# Substitutions in a nanobody against a Paramecium Tim10/DDP family zinc finger protein

The target was a Tim10/DDP family zinc finger protein from Paramecium: MDDQQTEIRMMYKNLTTDLRNKYSPHYNLYQKQTLDEKINCFKQNTQQPDLYYKCFAAIDERMQSNSVQLQQSFNKIEIEDSGCQQKCKDSYQQDNLKQNMCLKKCMEDLRDKAFKLQDTFYQAILKSNPEFKKIK

The starting nanobody, numbered sequentially along its chain, was: EVQLVESGGGVVQPGGSLRLSCVASRIKSGIYRMAWYRQTPGNQRDWLATIGLLGPRLYADSVKGRFTVSRDNAKNTVYLQMNSLRPEDTALYYCRDEMFGYWGQGTLVTVSS

Predicted starting complex, target first:
């Protein structure tokens, strides 16, 4: 029981590590893109403070909206995973081997959804960035 | 088997702040989706906040804007930062590991003048 729990928990830990490693360059590029947009606000509005404050606010609102949408999407797939786990526990209370195989499938489904979600997110926010094509 | 230990509770005046910790031990891996609950005498445990494996943070309406959940995966620890505390926040506070439903023993928070 404890060895099986440790194995399943390690698969979830590996998922988080793998996501971070794969999408760290995308996150860094997004941060750079955001900084470049803010610098451009200054270049175009250096003598009109109201205009560059509005320019900054628009960038920050978009960043916040993107963050909220991503958080909501991750929460949805984690809730689906939690339900999947509960079904495994309910279906195989007396068969630890089948329960473990069921739980591994839940984690693999979450993994596929999480990678697809991250890909979709960065495609949407970086598609016009010429540096994005270099990350693959 | 995972063991969860809450700490950081105590006595604080209204308007004060406390930071609770929940450390998972007997674990060779990471923590999963984690939640905070609280319980007053004679009542069921009330959900307060959840922090997801992948980062989402959710809050009950009663604590939104005052409480913040966070995690440190390297330390297998989840935190609950409680600001602007009110007498009605007096309760026993529990953390829960949602993978297999483990609960900690709780840490008492008392908010009084």
């Amino acid at each position: 029981m404890d060895d099986q729990q440790t194995e399943i928990r390690m698969m979830y830990k590996n998922l988080t590590t793998d996501l971070r490693n794969k999408y760290s360059p995308h996150y860094n590029l997004y941060q750079k893109q955001t900084l470049d947009e803010k610098i451009n606000c200054f270049k175009q509005n250096t003598q009109q403070p109201d205009l560059y404050y509005k320019c900054f606010a628009a960038i920050d609102e978009r960043m916040q909206s993107n963050s909220v949408q991503l958080q909501q999407s991750f929460n949805k797939i984690e809730i689906e995973d939690s339900g999947c786990q509960q079904k495994c526990k309910d279906s195989y209370q007396q068969d630890n081997l089948k329960q473990n195989m069921c739980l591994k499938k839940c984690m693999e489904d979450l993994r596929d959804k999480a990678f697809k979600l991250q890909d979709t997110f960065y495609q949407a926010i970086l598609k016009s960035n010429p540096e994005f094509k270099k990350i693959k | 088997e995972v063991q969860l230990v809450e700490s950081g509770g105590g006595v604080v005046q209204p308007g004060g702040s406390l930071r609770l910790s929940c450390v998972a031990s007997r674990i060779k891996s990471g923590i999963y989706r984690m939640a905070w609950y609280r319980q007053t005498p004679g009542n069921q445990r009330d959900w307060l906040a959840t922090i997801g494996l992948l980062g989402p943070r959710l809050y009950a309406d009663s604590v939104k804007g005052r409480f913040t959940v966070s995690r440190d995966n390297a330390k297998n620890t989840v935190y609950l930062q409680m600001n602007s505390l009110r007498p009605e926040d007096t309760a026993l506070y529990y953390c829960r590991d949602e993978m297999f439903g483990y609960w900690g023993q709780g840490t008492l928070v008392t908010v009084s003048s």

All structures and binding outcomes described here were predicted by computation rather than measured.

## S29F and M99L

Introduced into the binder, S29F and M99L gave a predicted affinity that was essentially conserved. In CDR1, F29 kept the serine's contacts with target R9 and M10 and reached T6 and K13 as well. In CDR3, L99 reproduced the methionine's packing against target I8, R9 and Y12 and its backbone hydrogen bond to K89. Small losses elsewhere may have offset the added contact. The starting design remained the running best.

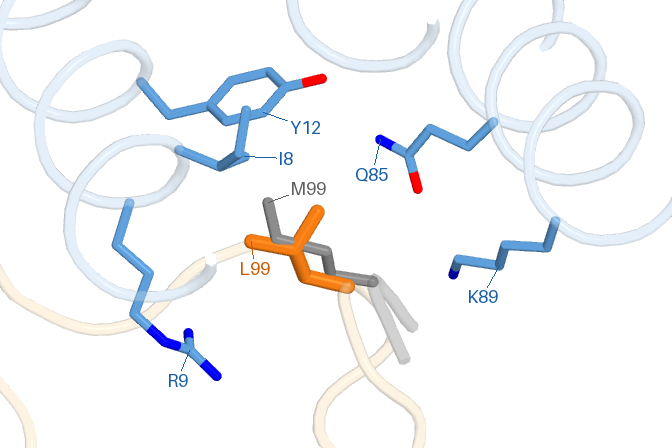
M99L beside target I8, R9, Y12 and K89, with the old side chain gray, the new one orange and target residues blue. Each close-up shows one of several predicted models, with close polar atoms joined by dashes; the text follows the consensus of the predictions, so the two can differ.

## R33W and P56D

Following R33W and P56D, the binder was predicted to bind far more weakly. No reliable complex emerged, and both were dropped. R33 in CDR1 had formed a salt bridge with target E78, while P56 in CDR2 had rested against target F74, N75 and E78. Removing a positive charge and adding a negative one near that glutamate may have been unfavorable.

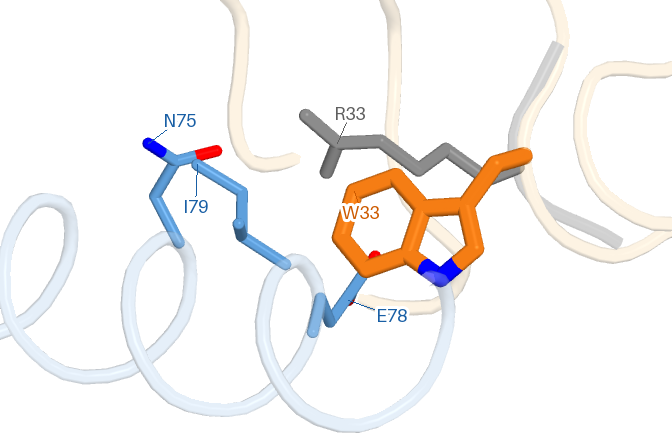
R33W, overlaid on the earlier pose, with target N75, E78 and I79.

## I31V and P56L

For the I31V/P56L variant, expected binding was stronger than the running best's. L56 exchanged the proline's contact with target F74 for I79, kept N75 and E78, and added a backbone hydrogen bond to E78. Unlike proline, leucine has a backbone NH to donate, a plausible source of the gain. Position 31, in CDR1, went from grazing target R9 to no persistent contact. Meanwhile, binder R33 moved from target E78 to D81, S82 and Q85. This design became the running best.

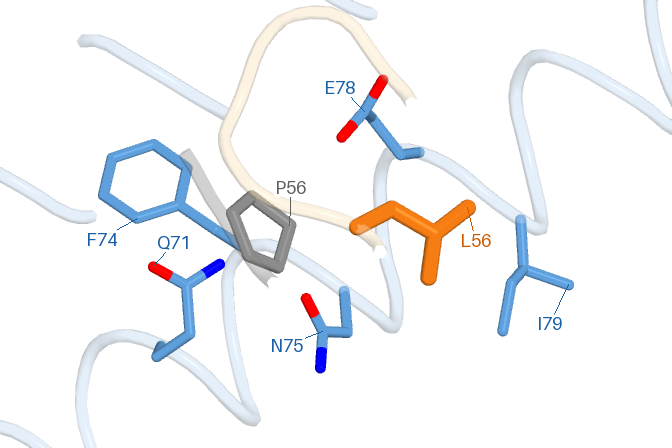
P56L with target F74, N75, E78 and I79.

## S29D and L56V

The predicted annotation for S29D with L56V was strongly affinity-reducing. D29 formed a salt bridge with target K13 but gave up R9 and M10. The shorter V56 lay against target Q71, F74 and N75, losing I79 and the contacts with E78. Binder L54 also lost its hold on target Q71 and L110. The new charge pair apparently could not compensate for a loosened CDR2, and neither substitution was kept.

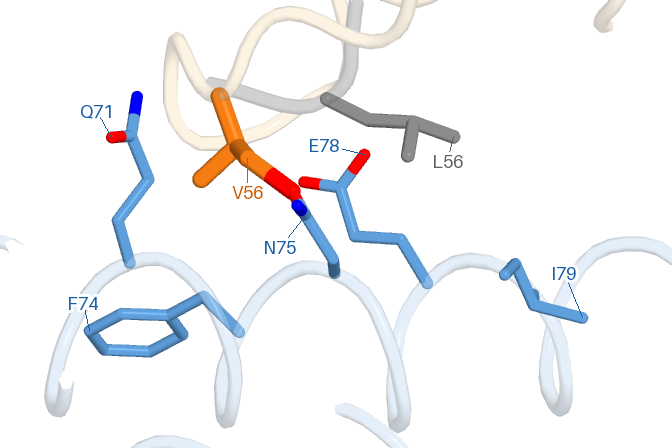
L56V with target Q71, F74, N75, E78 and I79.

## L53I and G55K

The modelled outcome of L53I and G55K for engagement of the target was a loss. In CDR2, I53 retained target T16 and the backbone bond to E78 but no longer touched Y12. K55 replaced the glycine's faint contacts with packing against target Q71 and F74 and backbone bonds to Q71 and E78. Its neighbor L54, however, lost target Q71 and L110. The two leucines' contacts may have mattered more than the new ones. The pair was discarded.

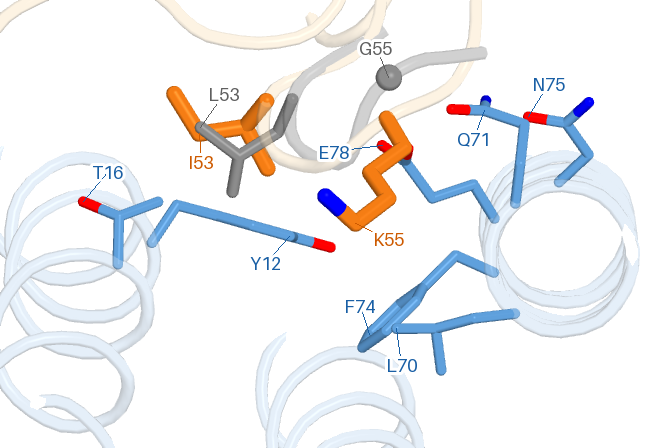
L53I and G55K with target Y12, T16, Q71, F74 and E78.

## R33L and M99L

The R33L/M99L variant was built from the running best and was predicted to be much the weaker binder. L33 only brushed target S82 and Q85, lacking the arginine's salt bridge to D81 and hydrogen bond to Q85. The binder shifted, and L99 met target Q85 instead of Y12 and K89. Since M99L had been tolerated earlier, R33L was the likelier cause. Neither was retained.

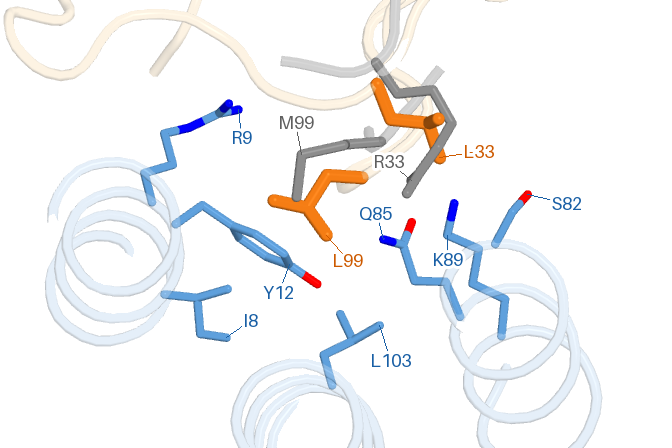
R33L and M99L with target Y12, S82, Q85 and K89.

## G52A and E98L

Introduced together, G52A and E98L compromised the predicted affinity and were not kept. A52 in CDR2 stayed at the margin of target E78, and L98 in CDR3 preserved the backbone bond to target K89. The notable change was indirect: binder R33 lost its salt bridge with target D81 and came close to the like-charged K89. Removing the acidic E98 may have left those positive charges less well balanced.

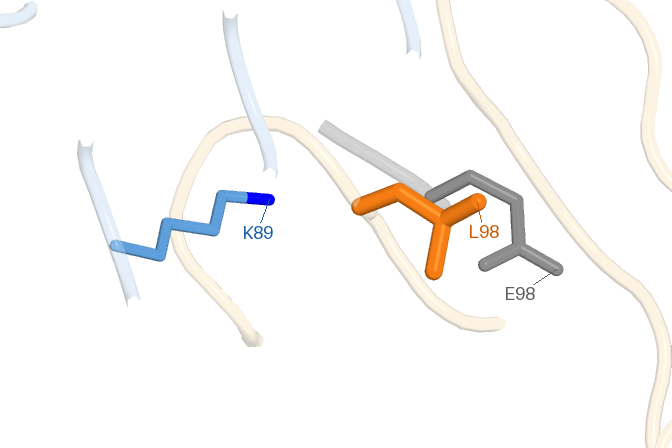
E98L with target K89.

## G30A, R33E, L56W and Y102R

Following G30A, R33E, L56W and Y102R, predicted binding was far weaker, with no dependable pose, and all four were rejected. G30 in CDR1 had lain lightly against target R9, and Y102 in CDR3 had hydrogen-bonded to target Q5. R33E put an acid where arginine had paired with target D81, while L56W put a bulky ring where leucine had fitted against target N75, E78 and I79. Repulsion and crowding were both plausible but could not be separated.

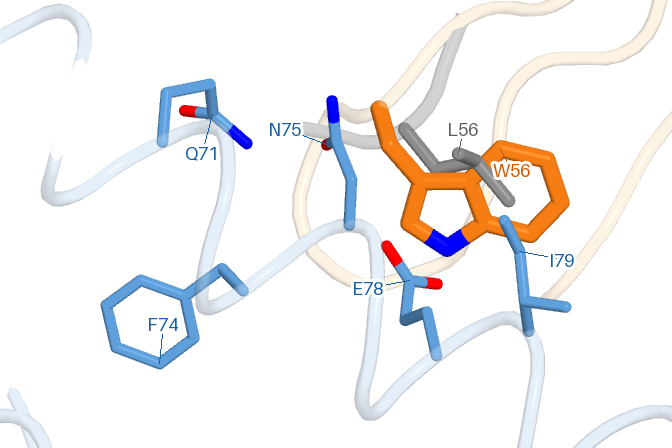
L56W, overlaid on the earlier pose, with target N75, E78 and I79.

## V31I, L56G, L58Q and M99L

For the variant carrying V31I, L56G, L58Q and M99L, expected binding was far weaker than the running best's. Position 31 still had no stable contact, and L99 kept target Y12 and K89. G56 lost the leucine's packing and backbone bond, although Q58, also in CDR2, picked up target N75 and I79. Binder R33 lost its bonds to target D81 and Q85. Stripping the side chain from position 56 was a likely contributor, and the set was dropped.

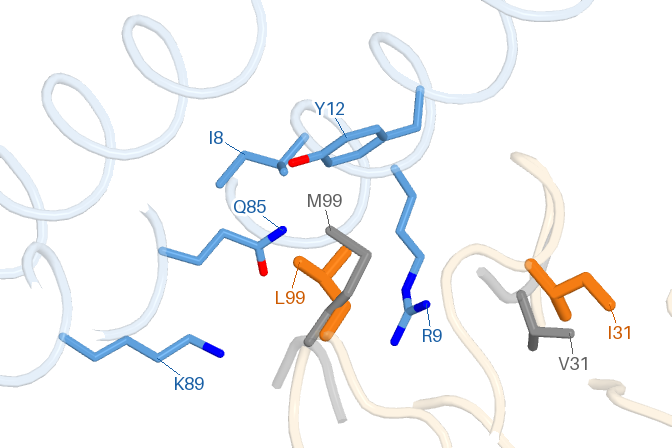
V31I and M99L with target I8, R9, Y12, Q85 and K89.

## V31L and M99L

The predicted annotation for V31L with M99L was roughly affinity-neutral. L31, like the valine, made no lasting contact with the target. L99 maintained target Y12 and the backbone bond to K89 while adding I8. Leucine again seemed an adequate nonpolar stand-in for methionine, and the running best was unchanged.

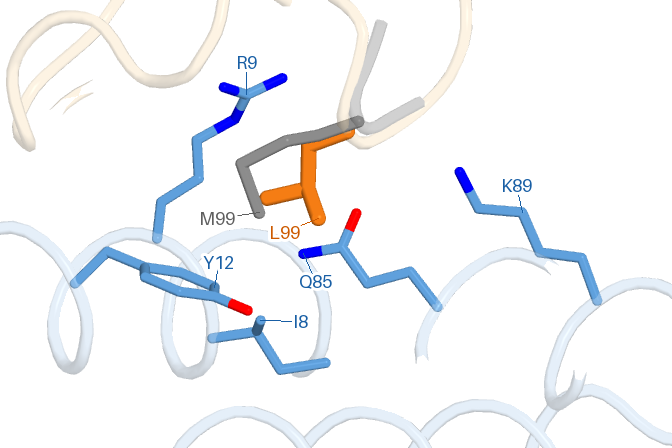
M99L with target I8, Y12 and K89.

## Y32H, L54F, G55F and L56I

The computed outcome of Y32H, L54F, G55F and L56I for target engagement was a loss. H32 in CDR1 kept target Y12 but lost R9. F54 reached target L19, and F55 lay against Q71 and F74. Yet position 54 surrendered its backbone bond to target Q71, and I56 its bond to E78. The extra aromatic surface may have come at the expense of backbone fit. None was carried forward.

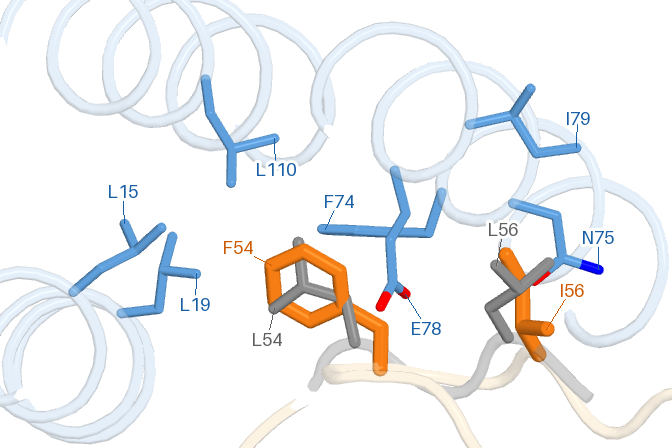
L54F and L56I with target L19, F74, N75, E78, I79 and L110.

## L53P, L54V, G55D and D97S

A variant with L53P, L54V, G55D and D97S was built from the running best and was predicted to be by far the weaker binder. It had no credible pose and was discarded. Proline removed the backbone NH at position 53, which had bonded to target E78. Valine shortened a side chain that had reached target F74 and L110, and D55 brought an acid near E78. In CDR3, D97S removed the salt bridge with target R9. Any of these could have contributed.

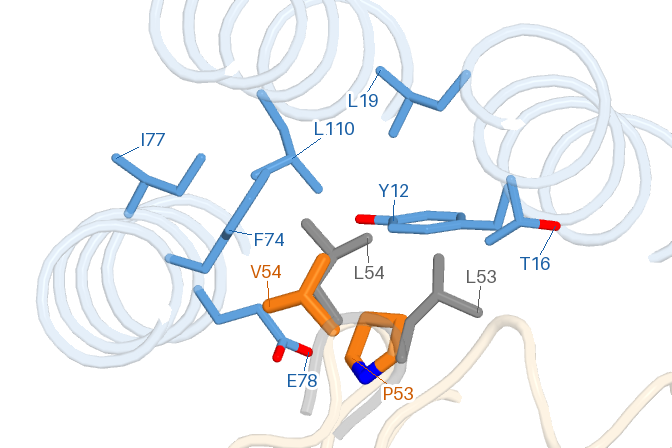
L53P and L54V, overlaid on the earlier pose, with target Y12, T16, F74, E78 and L110.

## G30L and R33L

Introduced into the binder, G30L and R33L severely compromised the predicted affinity. No convincing complex was found, and neither was kept. Leucine added bulk where glycine had skimmed target R9, and again removed the arginine's polar bonds to target D81 and Q85. This second poor result with L33 suggested that a branched aliphatic side chain suited the site badly.

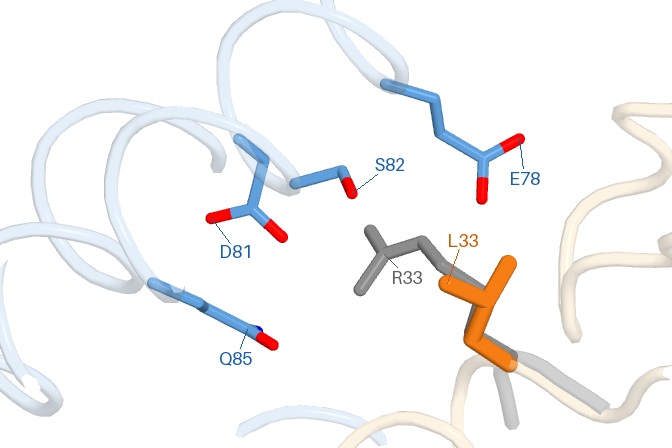
R33L, overlaid on the earlier pose, with target E78, D81, S82 and Q85.

## K28D and Y32N

Following K28D and Y32N, the binder was predicted to bind more strongly. Position 28, in CDR1, remained only marginally in touch with target K13, though the charge reversal may have suited that lysine. N32 kept target Y12 but lost the tyrosine's contacts with R9, which binder V2 and I27 now touched instead. The contacts did not clearly explain the gain. This design became the running best.

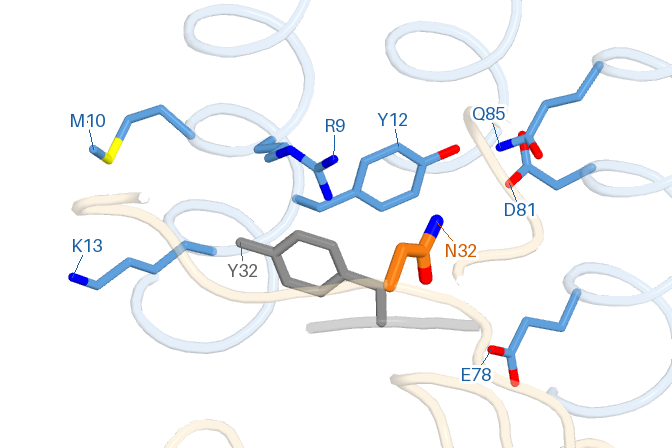
Y32N with target R9, Y12, K13 and D81.

## R33F, R57K, L58K and M99P

For the variant with R33F, R57K, L58K and M99P, expected binding was stronger than the running best's. F33 traded salt bridges with target E78 and D81 for packing against E78, S82 and Q85, so a positive charge was evidently not essential there. P99 lost target I8 and gained L103, keeping Y12, Q85 and the backbone bond to K89. Positions 57 and 58, in CDR2, had no consistent contact before or after.

Binder I27 and G30 also formed new backbone bonds to target K13 and R9, respectively. A better-seated CDR1 and a stiffer CDR3 may both have helped, but no substitution could be credited alone. All four entered the running best.

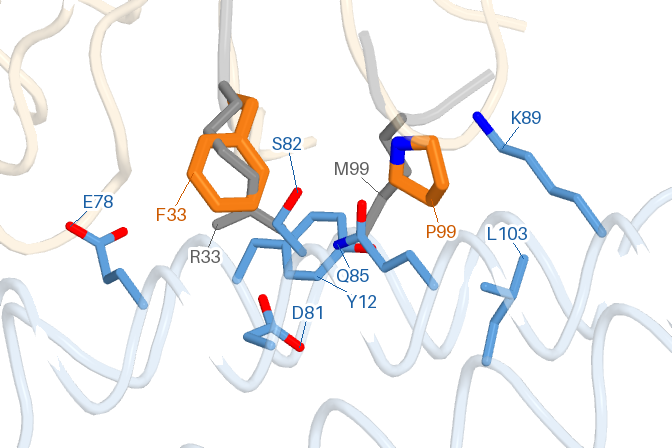
R33F and M99P with target Y12, E78, S82, Q85, K89 and L103.

## D28W and F100L

The predicted annotation for D28W with F100L was strongly affinity-reducing. No trustworthy pose remained, and both were rejected. D28 had been peripheral, near target M10 and K13, whereas F100 in CDR3 had nestled among target Q5, I8, R9, Y12 and L103. Leucine may have underfilled that site, although the bulk of W28 could also have interfered.

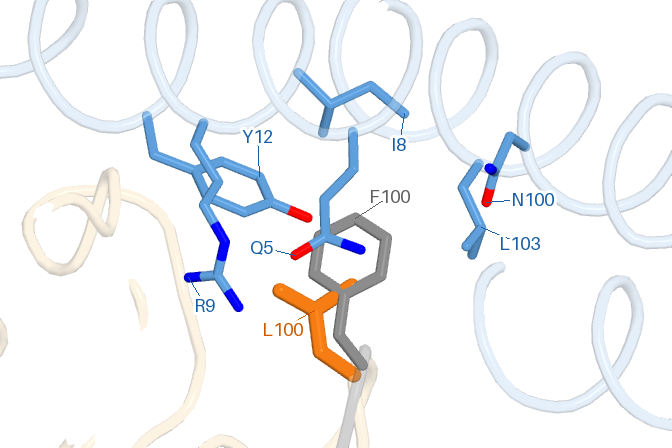
F100L, overlaid on the earlier pose, with target Q5, I8, R9, Y12 and L103.

## The final design

The best design overall carried K28D, I31V, Y32N, R33F, P56L, R57K, L58K and M99P. It was predicted to bind far more strongly than the starting nanobody, with a confidently modelled interface.

Its sequence was: EVQLVESGGGVVQPGGSLRLSCVASRIDSGVNFMAWYRQTPGNQRDWLATIGLLGLKKYADSVKGRFTVSRDNAKNTVYLQMNSLRPEDTALYYCRDEPFGYWGQGTLVTVSS

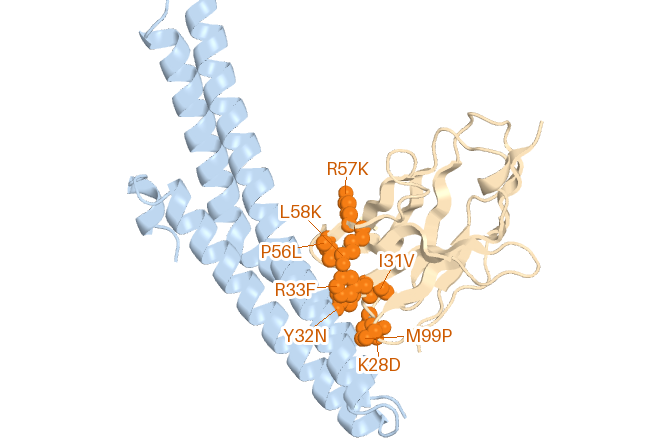
The final complex, with the target pale blue, the binder pale orange and side chains that differ from the start as orange spheres.

## What the target wants from a binder

The predictions favored a CDR2 that combined nonpolar packing with backbone hydrogen bonds to the helical target surface. Binder L53 covered target Y12, L15 and T16; L54 covered L15, F74, I77 and L110; and L56 covered N75 and I79. Both this leucine trio and G55 bonded to target E78 through their backbones.

In CDR3, the favored design kept an acid at 97 for target R9, an aromatic ring at 100 between target I8 and L103, and Y102 against target Q5. Position 99 accepted methionine, leucine or proline beside target Y12. In CDR1, the predictions favored G30, with its backbone bonded to target R9, and N32, hydrogen-bonded to target D81. Position 33 accommodated arginine or phenylalanine, while position 31 tolerated several aliphatic residues.

The predictions argued against leucine, glutamate or tryptophan at 33, side chains on glycines 30 and 55, replacing the CDR2 leucines, and shrinking F100. Because substitutions always came in groups, these cautions remain inferences. Added contacts were repeatedly not enough when the existing backbone bonds of CDR2 were lost.